Designing a nanobody against a Hyphomicrobiales toxin

A tryptophan juts from a helix of this Hyphomicrobiales toxin, with hydrophobic side chains and acidic glutamates for neighbours. What should a nanobody offer such a surface?

The target: MRFDGYQLTPLAEADLEEIWVYTLNEWSLEQANSYINNVIDAFEGLRDGSKRDRPTDIRSGYLKYAVGSHVIYFWEDANSLIVVRILHGRMDVGRYL

The starting nanobody: QVQLQESGGGLVQPGGSLRLSCAASGFAPRFLFRYWVRQAPEKGLEWVSTIRFSGAGTYYKDSVKGRFTVSRDNAKNTLYLQMNSLKPEDAAQYYCARITNEYGDDESADYRGQGTQVTVSS

Here is the predicted structure of the unmutated complex.
Amino acid sequence: MRFDGYQLTPLAEADLEEIWVYTLNEWSLEQANSYINNVIDAFEGLRDGSKRDRPTDIRSGYLKYAVGSHVIYFWEDANSLIVVRILHGRMDVGRYL
Amino acid sequence: QVQLQESGGGLVQPGGSLRLSCAASGFAPRFLFRYWVRQAPEKGLEWVSTIRFSGAGTYYKDSVKGRFTVSRDNAKNTLYLQMNSLKPEDAAQYYCARITNEYGDDESADYRGQGTQVTVSS
Repeated sequence: MRFDGYQLTPLAEADLEEIWVYTLNEWSLEQANSYINNVIDAFEGLRDGSKRDRPTDIRSGYLKYAVGSHVIYFWEDANSLIVVRILHGRMDVGRYL
Repeated sequence: QVQLQESGGGLVQPGGSLRLSCAASGFAPRFLFRYWVRQAPEKGLEWVSTIRFSGAGTYYKDSVKGRFTVSRDNAKNTLYLQMNSLKPEDAAQYYCARITNEYGDDESADYRGQGTQVTVSS
């Protein structure tokens, strides 16, 4: 187990809501739930160490992991994984972090 | 673990109104927002409405826009769906649902409550 748990910042929570609403409107409830579950599964995989992250070039200590069309940006605080943002892969990450 | 309970369904005539409630107990982190779905006989689940937990927006299926209003009371941990100008096609079992924040264990596969029946007689 790499971390004891994970938490989302308020901005990451809003990102997750926006992804769900977007996916619901563009595809379906089933697709939106499936996509969000994949993102949440990625949180757990990063927490337990089964998924490999990558460092970012934005700031020391920030890590990233791609899932679907999005990238999870996170860092470690004590024994917790802190999800900071979940941004579409085409977004300018420097502007939003 | 979050438990959801819907109420407020009933029998109404076309053009009538109902107000559904969804009370949550044992509530988990606020980032898991709740939404309304419905299921008519011989049909799959159909999304109806959602509200952001932050209060920043409300969203509706096109066929209910202007007739239904979703709201929340955070002090009571309760969602509401005010349904006006009800039509026969609105008759369904209505559920309040949430996205679970727990990693894929087999605790409760149900992300929704038991539902409340809305019947619209023509």

Every structure and every effect on binding here is a computed judgement, not a measurement. Numbering runs sequentially along each chain, following no antibody scheme.

At the start, the binder's Phe33, Tyr35, Thr50 and Ile99 surround that tryptophan, target Trp20. Each round mutates the best binder so far, called the reference, and is compared with it.

Round 1 makes Phe33→Arg in CDR1 and Tyr103→Asn in CDR3. Phe33 rests against target Glu17 and Trp20, while Tyr103 grazes target Glu44. What verdict describes the consequence for binding?

Prediction: Decline. The variant cannot be placed with confidence. A charge may be a poor substitute for a ring beside the tryptophan, though either mutation could be responsible.

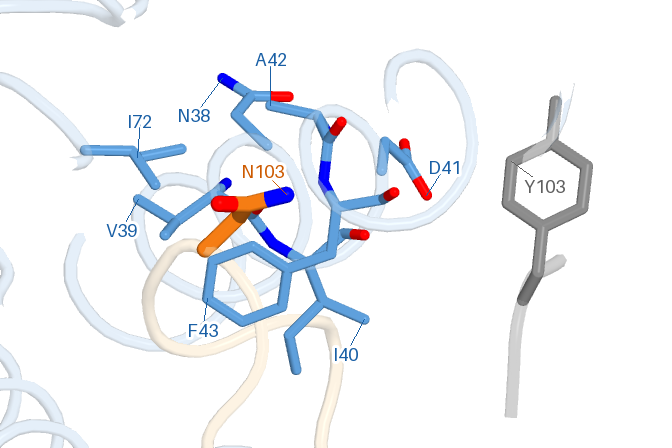
Tyr103→Asn is laid onto the earlier pose near target Ile40 and Asp41, with the old side chain gray, the new one orange and the target blue. Here and below, any dashes link polar atoms that lie close in one sampled model; a bond that most other predictions lack is treated as absent in the text.

Round 2 removes two hydroxyls through Tyr35→Phe in CDR1 and Tyr59→Phe in CDR2. Tyr35 lies against target Trp20 and Leu29 and hydrogen-bonds to Asn33; Tyr59 covers target Val21. Is complex formation favoured or disfavoured?

Prediction: Disfavoured. No reliable pose emerges. Phenylalanine cannot make the bond to target Asn33, a plausible cause that this pairing does not isolate.

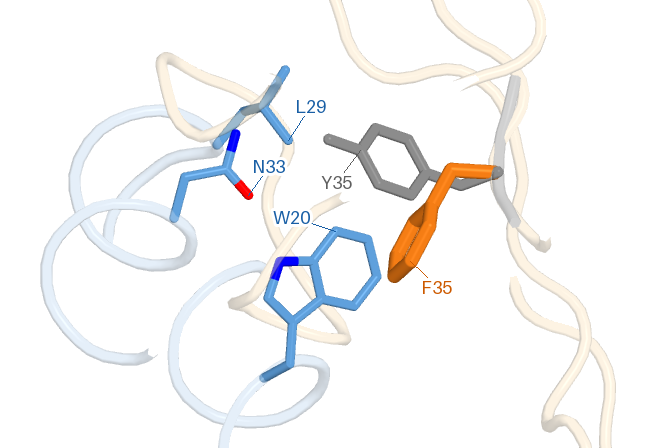
Tyr35→Phe is laid onto the earlier pose beside target Trp20, Leu29 and Asn33.

Round 3 tries Phe31→His in CDR1 and Tyr111→Gln in CDR3. Phe31 contacts target Leu8 and Glu13; Tyr111 has no regular partner. Is binding better, or not?

Prediction: Not better; about the same, so the reference stays. The pose shifts, and neither new residue holds a contact, suggesting that the Phe31 ring is dispensable.

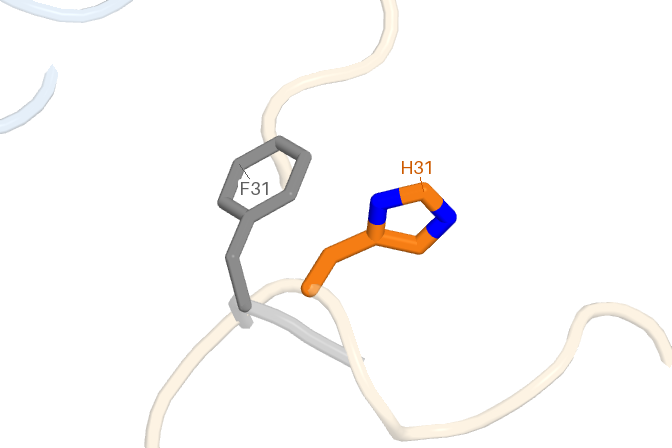
Phe31→His is shown with the old binder laid onto the new pose.

Round 4 pairs Phe53→Glu in CDR2 with Tyr103→Asn. The Phe53 backbone hydrogen-bonds to target Glu17, and Tyr103 brushes target Glu44. Does this damage binding?

Prediction: It doesn't; binding is stable, and the reference stands. In a shifted pose, Glu53 has no lasting contact and Asn103 grazes target Tyr6 and Ile40. Binder Leu32 now meets target Leu16, and binder Ser54 bonds to target Glu17, perhaps compensating. Suspicion for round 1 now leans toward Arg33.

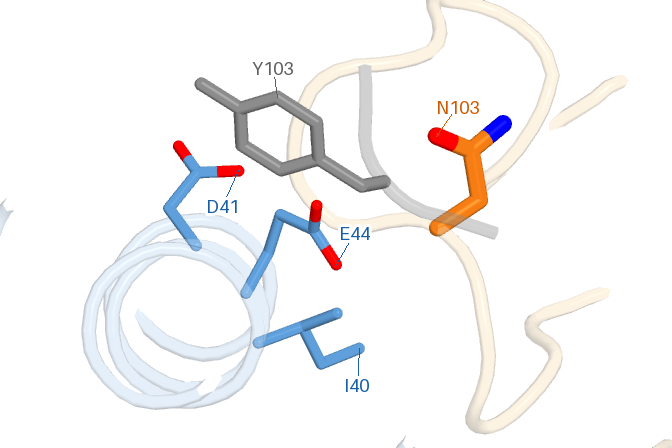
Tyr103→Asn appears with target Ile40, Asp41 and Glu44.

Round 5 makes Arg30→Lys in CDR1 and Arg52→Gly in CDR2. Arg30 skims target Glu13; Arg52 lies along target Glu17 and forms a salt bridge with Glu18. What follows for binding?

Prediction: Improvement. Both mutations enter the reference. Lys30 meets target Tyr6, Gly52 hardly reaches target Glu17, and binder Ile99 gains contact with target Asn33. Shedding a bulky arginine may let the binder settle enough to outweigh the lost salt bridge, although the lysine could also contribute.

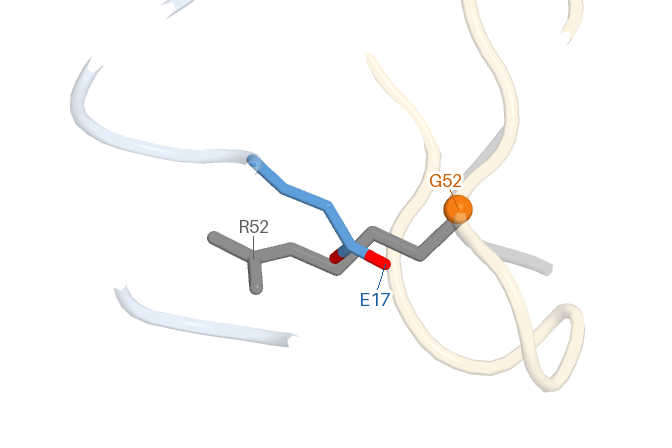
Arg52→Gly appears near target Glu17, with the old binder laid onto the new pose.

Round 6 changes CDR3 with Ile99→Leu and Tyr103→Arg. Ile99 sits against target Asn33 and Ile36; Tyr103 currently lacks a steady partner. Is the complex favoured or disfavoured?

Prediction: Neither, and the reference is retained. Leu99 keeps both contacts, as suits a hydrophobic residue of equal size. Arg103 reaches target Glu44 without evident benefit.

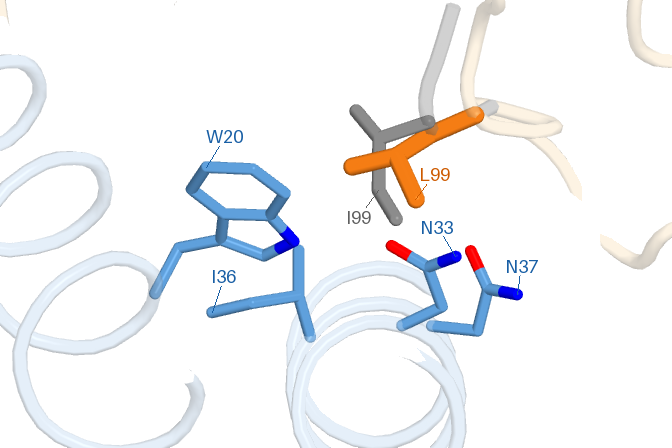
Ile99→Leu is shown among target Trp20, Asn33, Ile36 and Asn37.

Round 7 combines Lys30→Ile and Ile99→Phe. Lys30 contacts target Tyr6, and Ile99 contacts target Asn33 and Ile36. Is binding better afterwards?

Prediction: No, it is far worse. There is no trustworthy pose. A ring at 99 may crowd the target helix, but the loss of Lys30 could matter too.

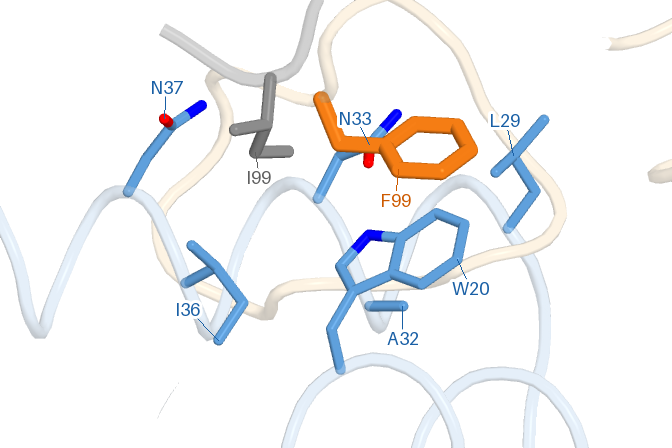
Ile99→Phe is laid onto the earlier pose near target Trp20, Asn33 and Ile36.

Round 8 makes Ile99→Met and Thr100→Leu in CDR3. Ile99 leans on target Asn33 and Ile36, while Thr100 lightly touches target Asn37 and Ile40. Is binding damaged?

Prediction: It is; binding suffers badly. The pose is again uncertain. Both replacements are longer, so space along this helix may be tight, though their effects cannot be separated.

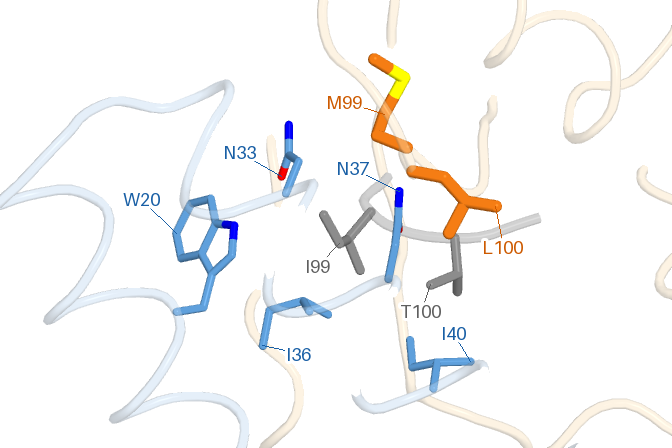
Ile99→Met and Thr100→Leu appear with target Trp20, Asn33, Ile36, Asn37 and Ile40.

Round 9 tests Gly57→Asn in CDR2, where the glycine only just reaches target Glu17. Which word sums up the effect on binding?

Prediction: Improvement. Asn57 joins the reference and hydrogen-bonds to target Glu17. This mutation stands alone and so earns the credit, probably because its amide gives the carboxylate a donor that glycine lacks.

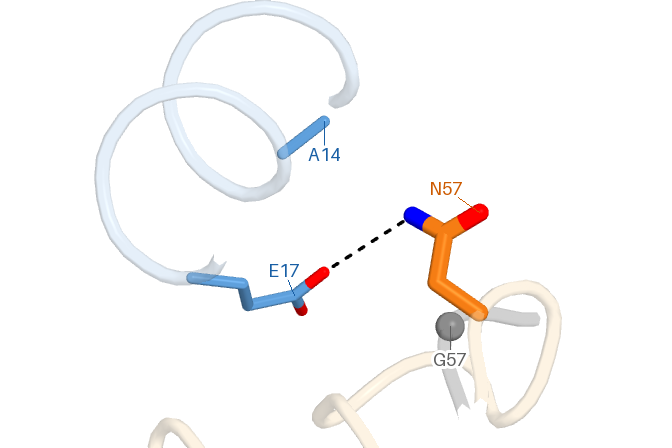
Gly57→Asn is shown beside target Ala14 and Glu17.

Round 10 brings Phe33→Leu in CDR1 and Glu107→Arg in CDR3. Phe33 now touches target Leu16, Glu17, Trp20 and Ile36; Glu107 has no settled contact. Is complex formation favoured or disfavoured?

Prediction: Favoured. Both mutations carry forward. Leu33 retains only target Trp20, while Arg107 makes a backbone hydrogen bond with target Asn37 and a salt bridge with Asp41. Reversing the charge near an acidic surface plausibly helps, but the leucine's share is unknown.

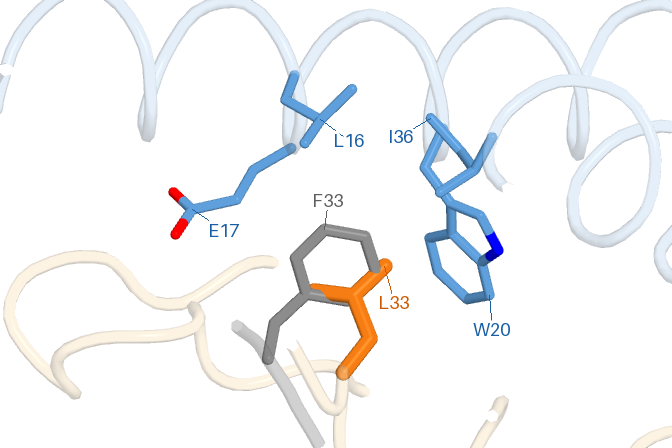
Phe33→Leu is shown among target Leu16, Glu17, Trp20 and Ile36.

Round 11 tries Leu33→Val with Ser108→Ala in CDR3. Leu33 rests on target Trp20; Ser108 has no steady partner. Is binding better, or not?

Prediction: Not. It is much worse. The binder sits differently, with neither new residue holding a contact. Valine may be too short to reach the tryptophan as leucine and phenylalanine do, though the alanine is not cleared.

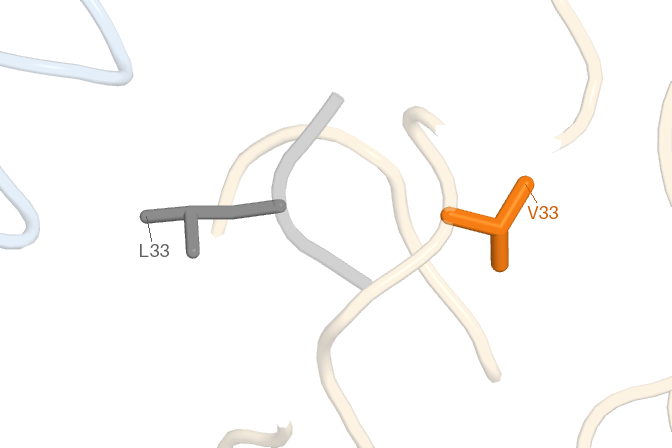
Leu33→Val is shown with the old binder laid onto the new pose.

Round 12 makes Tyr35→Gln, replacing the residue that covers target Trp20 and Leu29 and bonds to Asn33. Does that harm binding?

Prediction: It does, severely. In a different pose, Gln35 merely brushes target Asn33. Glutamine offers polarity without a ring, and the phenylalanine of round 2 offers a ring without polarity, so this position seems to need both.

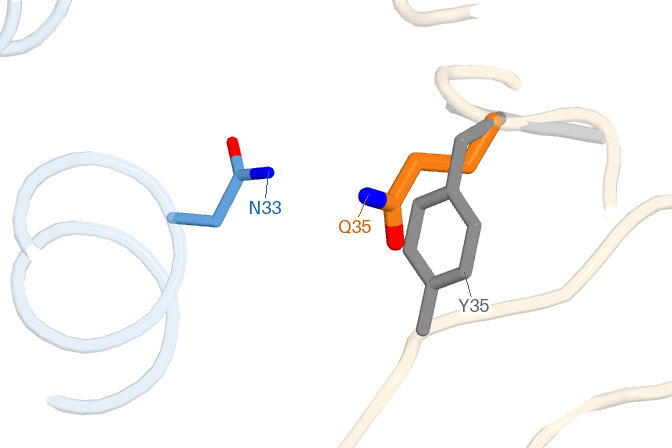
Tyr35→Gln appears near target Asn33, with the old binder laid onto the new pose.

Round 13 tests Ser108→Gly, at a position with no regular target contact. What is the effect on binding?

Prediction: None. The reference keeps its serine. Gly108 just grazes target Asn37. The hydroxyl appears unnecessary, which points toward Val33 as the trouble in round 11.

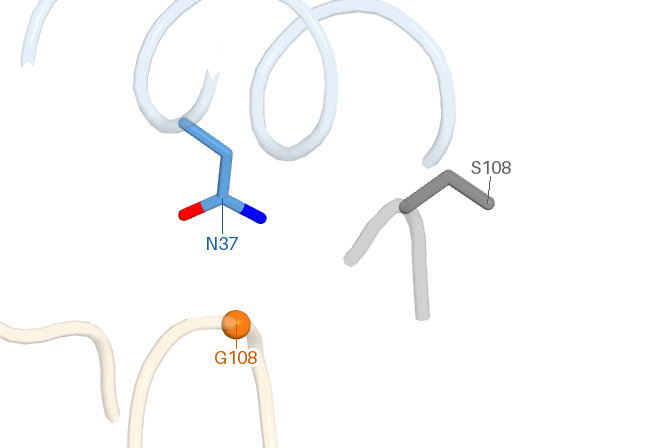
Ser108→Gly appears near target Asn37, with the old binder laid onto the new pose.

Round 14 combines Phe53→Lys in CDR2 with Asn101→His in CDR3. Phe53 lies against target Leu16 and Glu17, with a backbone bond to the latter; Asn101 contacts target Ile40. Is the complex favoured or disfavoured?

Prediction: Neither; formation is essentially unaffected, and the reference holds. His101 nestles against target Asn37, Ile40 and Asp41, hydrogen-bonding to the Asn37 backbone and to Asp41. Binder Ile99 gains target Trp20, but Lys53 only skims target Glu17. Gains in one loop may cancel losses in the other.

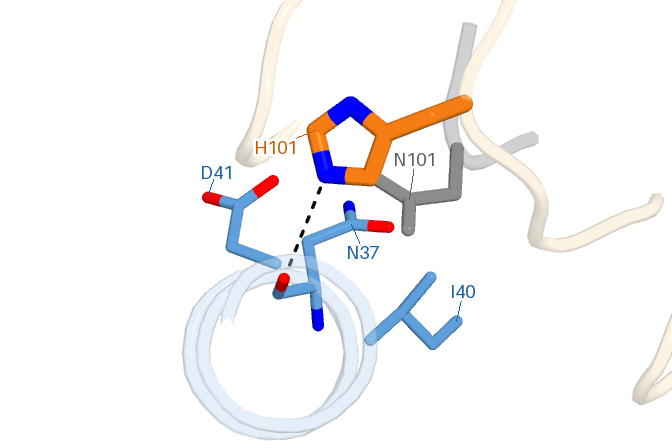
Asn101→His is shown with target Asn37, Ile40 and Asp41.

Round 15 makes Asn101→Gln and Ser108→Phe. Asn101 rests on target Ile40, and Ser108 remains unengaged. Does binding get better?

Prediction: No, it gets worse. Gln101 makes only glancing contact with target Tyr6 and Ile40, while Phe108 presses on target Asn37. The added bulk may displace CDR3, but the contacts do not settle the cause.

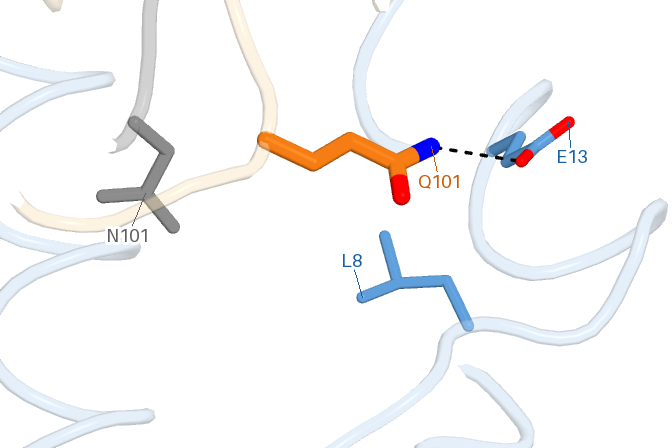
Asn101→Gln appears near target Leu8 and Glu13, with the old binder laid onto the new pose.

Round 16 pairs Gly55→Thr in CDR2 with Asn101→Ile. Gly55 has no lasting contact; Asn101 touches target Ile40. Is binding damaged?

Prediction: It isn't; binding improves, and both mutations are kept. The pose shifts. Thr55 lies against target Ala14 and Glu17 and hydrogen-bonds to Glu17, while Ile101 meets target Leu8 and Glu13 and makes a backbone bond with Tyr6. Binder Tyr103 also gains a backbone bond with that tyrosine, and target Glu13 picks up a salt bridge from binder Lys30 and contact with Leu32. Binder Trp47 loses target Trp20, and binder Ile99 loses target Asn33. The pair probably helps by engaging the target's strand while adding a donor for its Glu17.

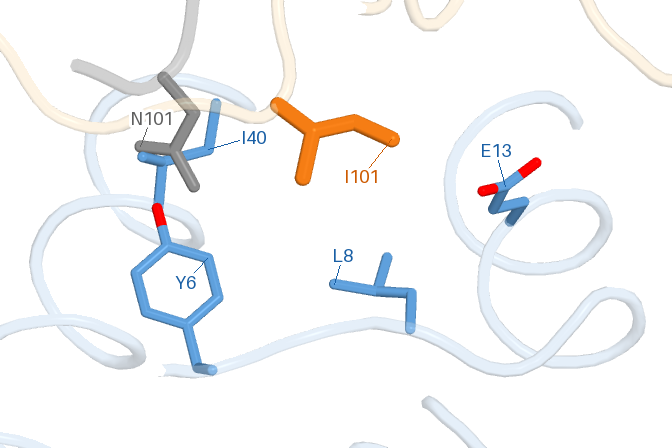
Asn101→Ile appears with target Tyr6, Leu8, Glu13 and Ile40, with the old binder laid onto the new pose.

Round 17 makes Thr55→Val and Asn57→His. Both old residues hydrogen-bond to target Glu17, and Thr55 also lies against it and target Ala14. What verdict describes the result for binding?

Prediction: Decline. His57 keeps its bond and binder Ile99 gains target Trp20, but Val55 has no stable contact. Since valine resembles threonine in shape, the missing hydroxyl is the likelier cause.

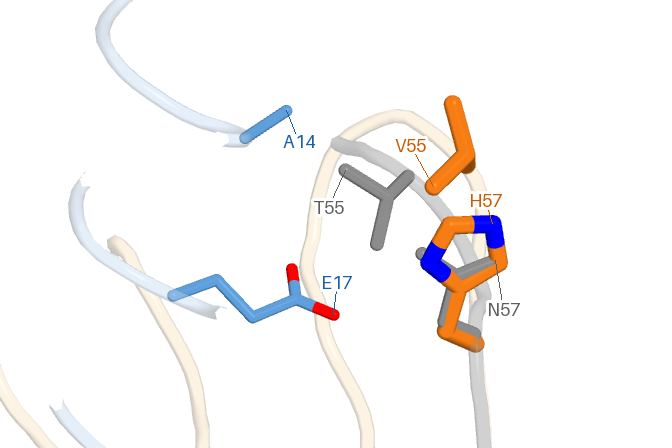
Thr55→Val and Asn57→His are shown beside target Ala14 and Glu17.

The best design is therefore that of round 16, carrying Arg30→Lys, Phe33→Leu, Arg52→Gly, Gly55→Thr, Gly57→Asn, Asn101→Ile and Glu107→Arg. It is predicted to bind far better than the start, through a confidently modelled interface.

Its sequence: QVQLQESGGGLVQPGGSLRLSCAASGFAPKFLLRYWVRQAPEKGLEWVSTIGFSTANTYYKDSVKGRFTVSRDNAKNTLYLQMNSLKPEDAAQYYCARITIEYGDDRSADYRGQGTQVTVSS

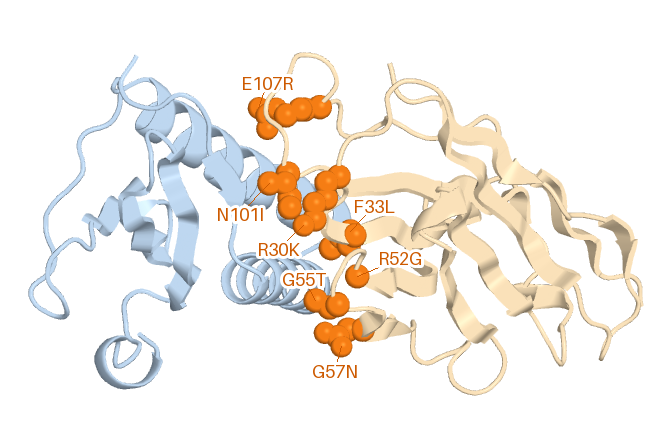
The whole final complex shows the target in pale blue and the binder in pale orange, with side chains that differ from the start as orange spheres.

So what does this target want? Around its Trp20, the predictions favour hydrophobic cover from binder Leu33, Thr50 and Tyr35, whose hydroxyl can also reach target Asn33. Alongside, binder Trp47 and Tyr59 cover target Leu24 and Val21. For target Glu17 they favour neutral hydrogen-bond donors, namely binder Thr55, Asn57 and Tyr59, in a loop with glycine at 52.

Further out, they favour positive charges facing acids, with binder Lys30 opposite target Glu13 and binder Arg107 opposite target Asp41. At the target's strand, they favour hydrophobic Ile101 against target Leu8, and backbone bonds linking binder positions 101 and 103 to target Tyr6.

They argue against giving up the ring at binder position 35. Less surely, since those mutations come in pairs, they argue against removing the hydroxyl at 35 or 55, placing valine or arginine at 33, and enlarging the side chains at 99, 100 or 108.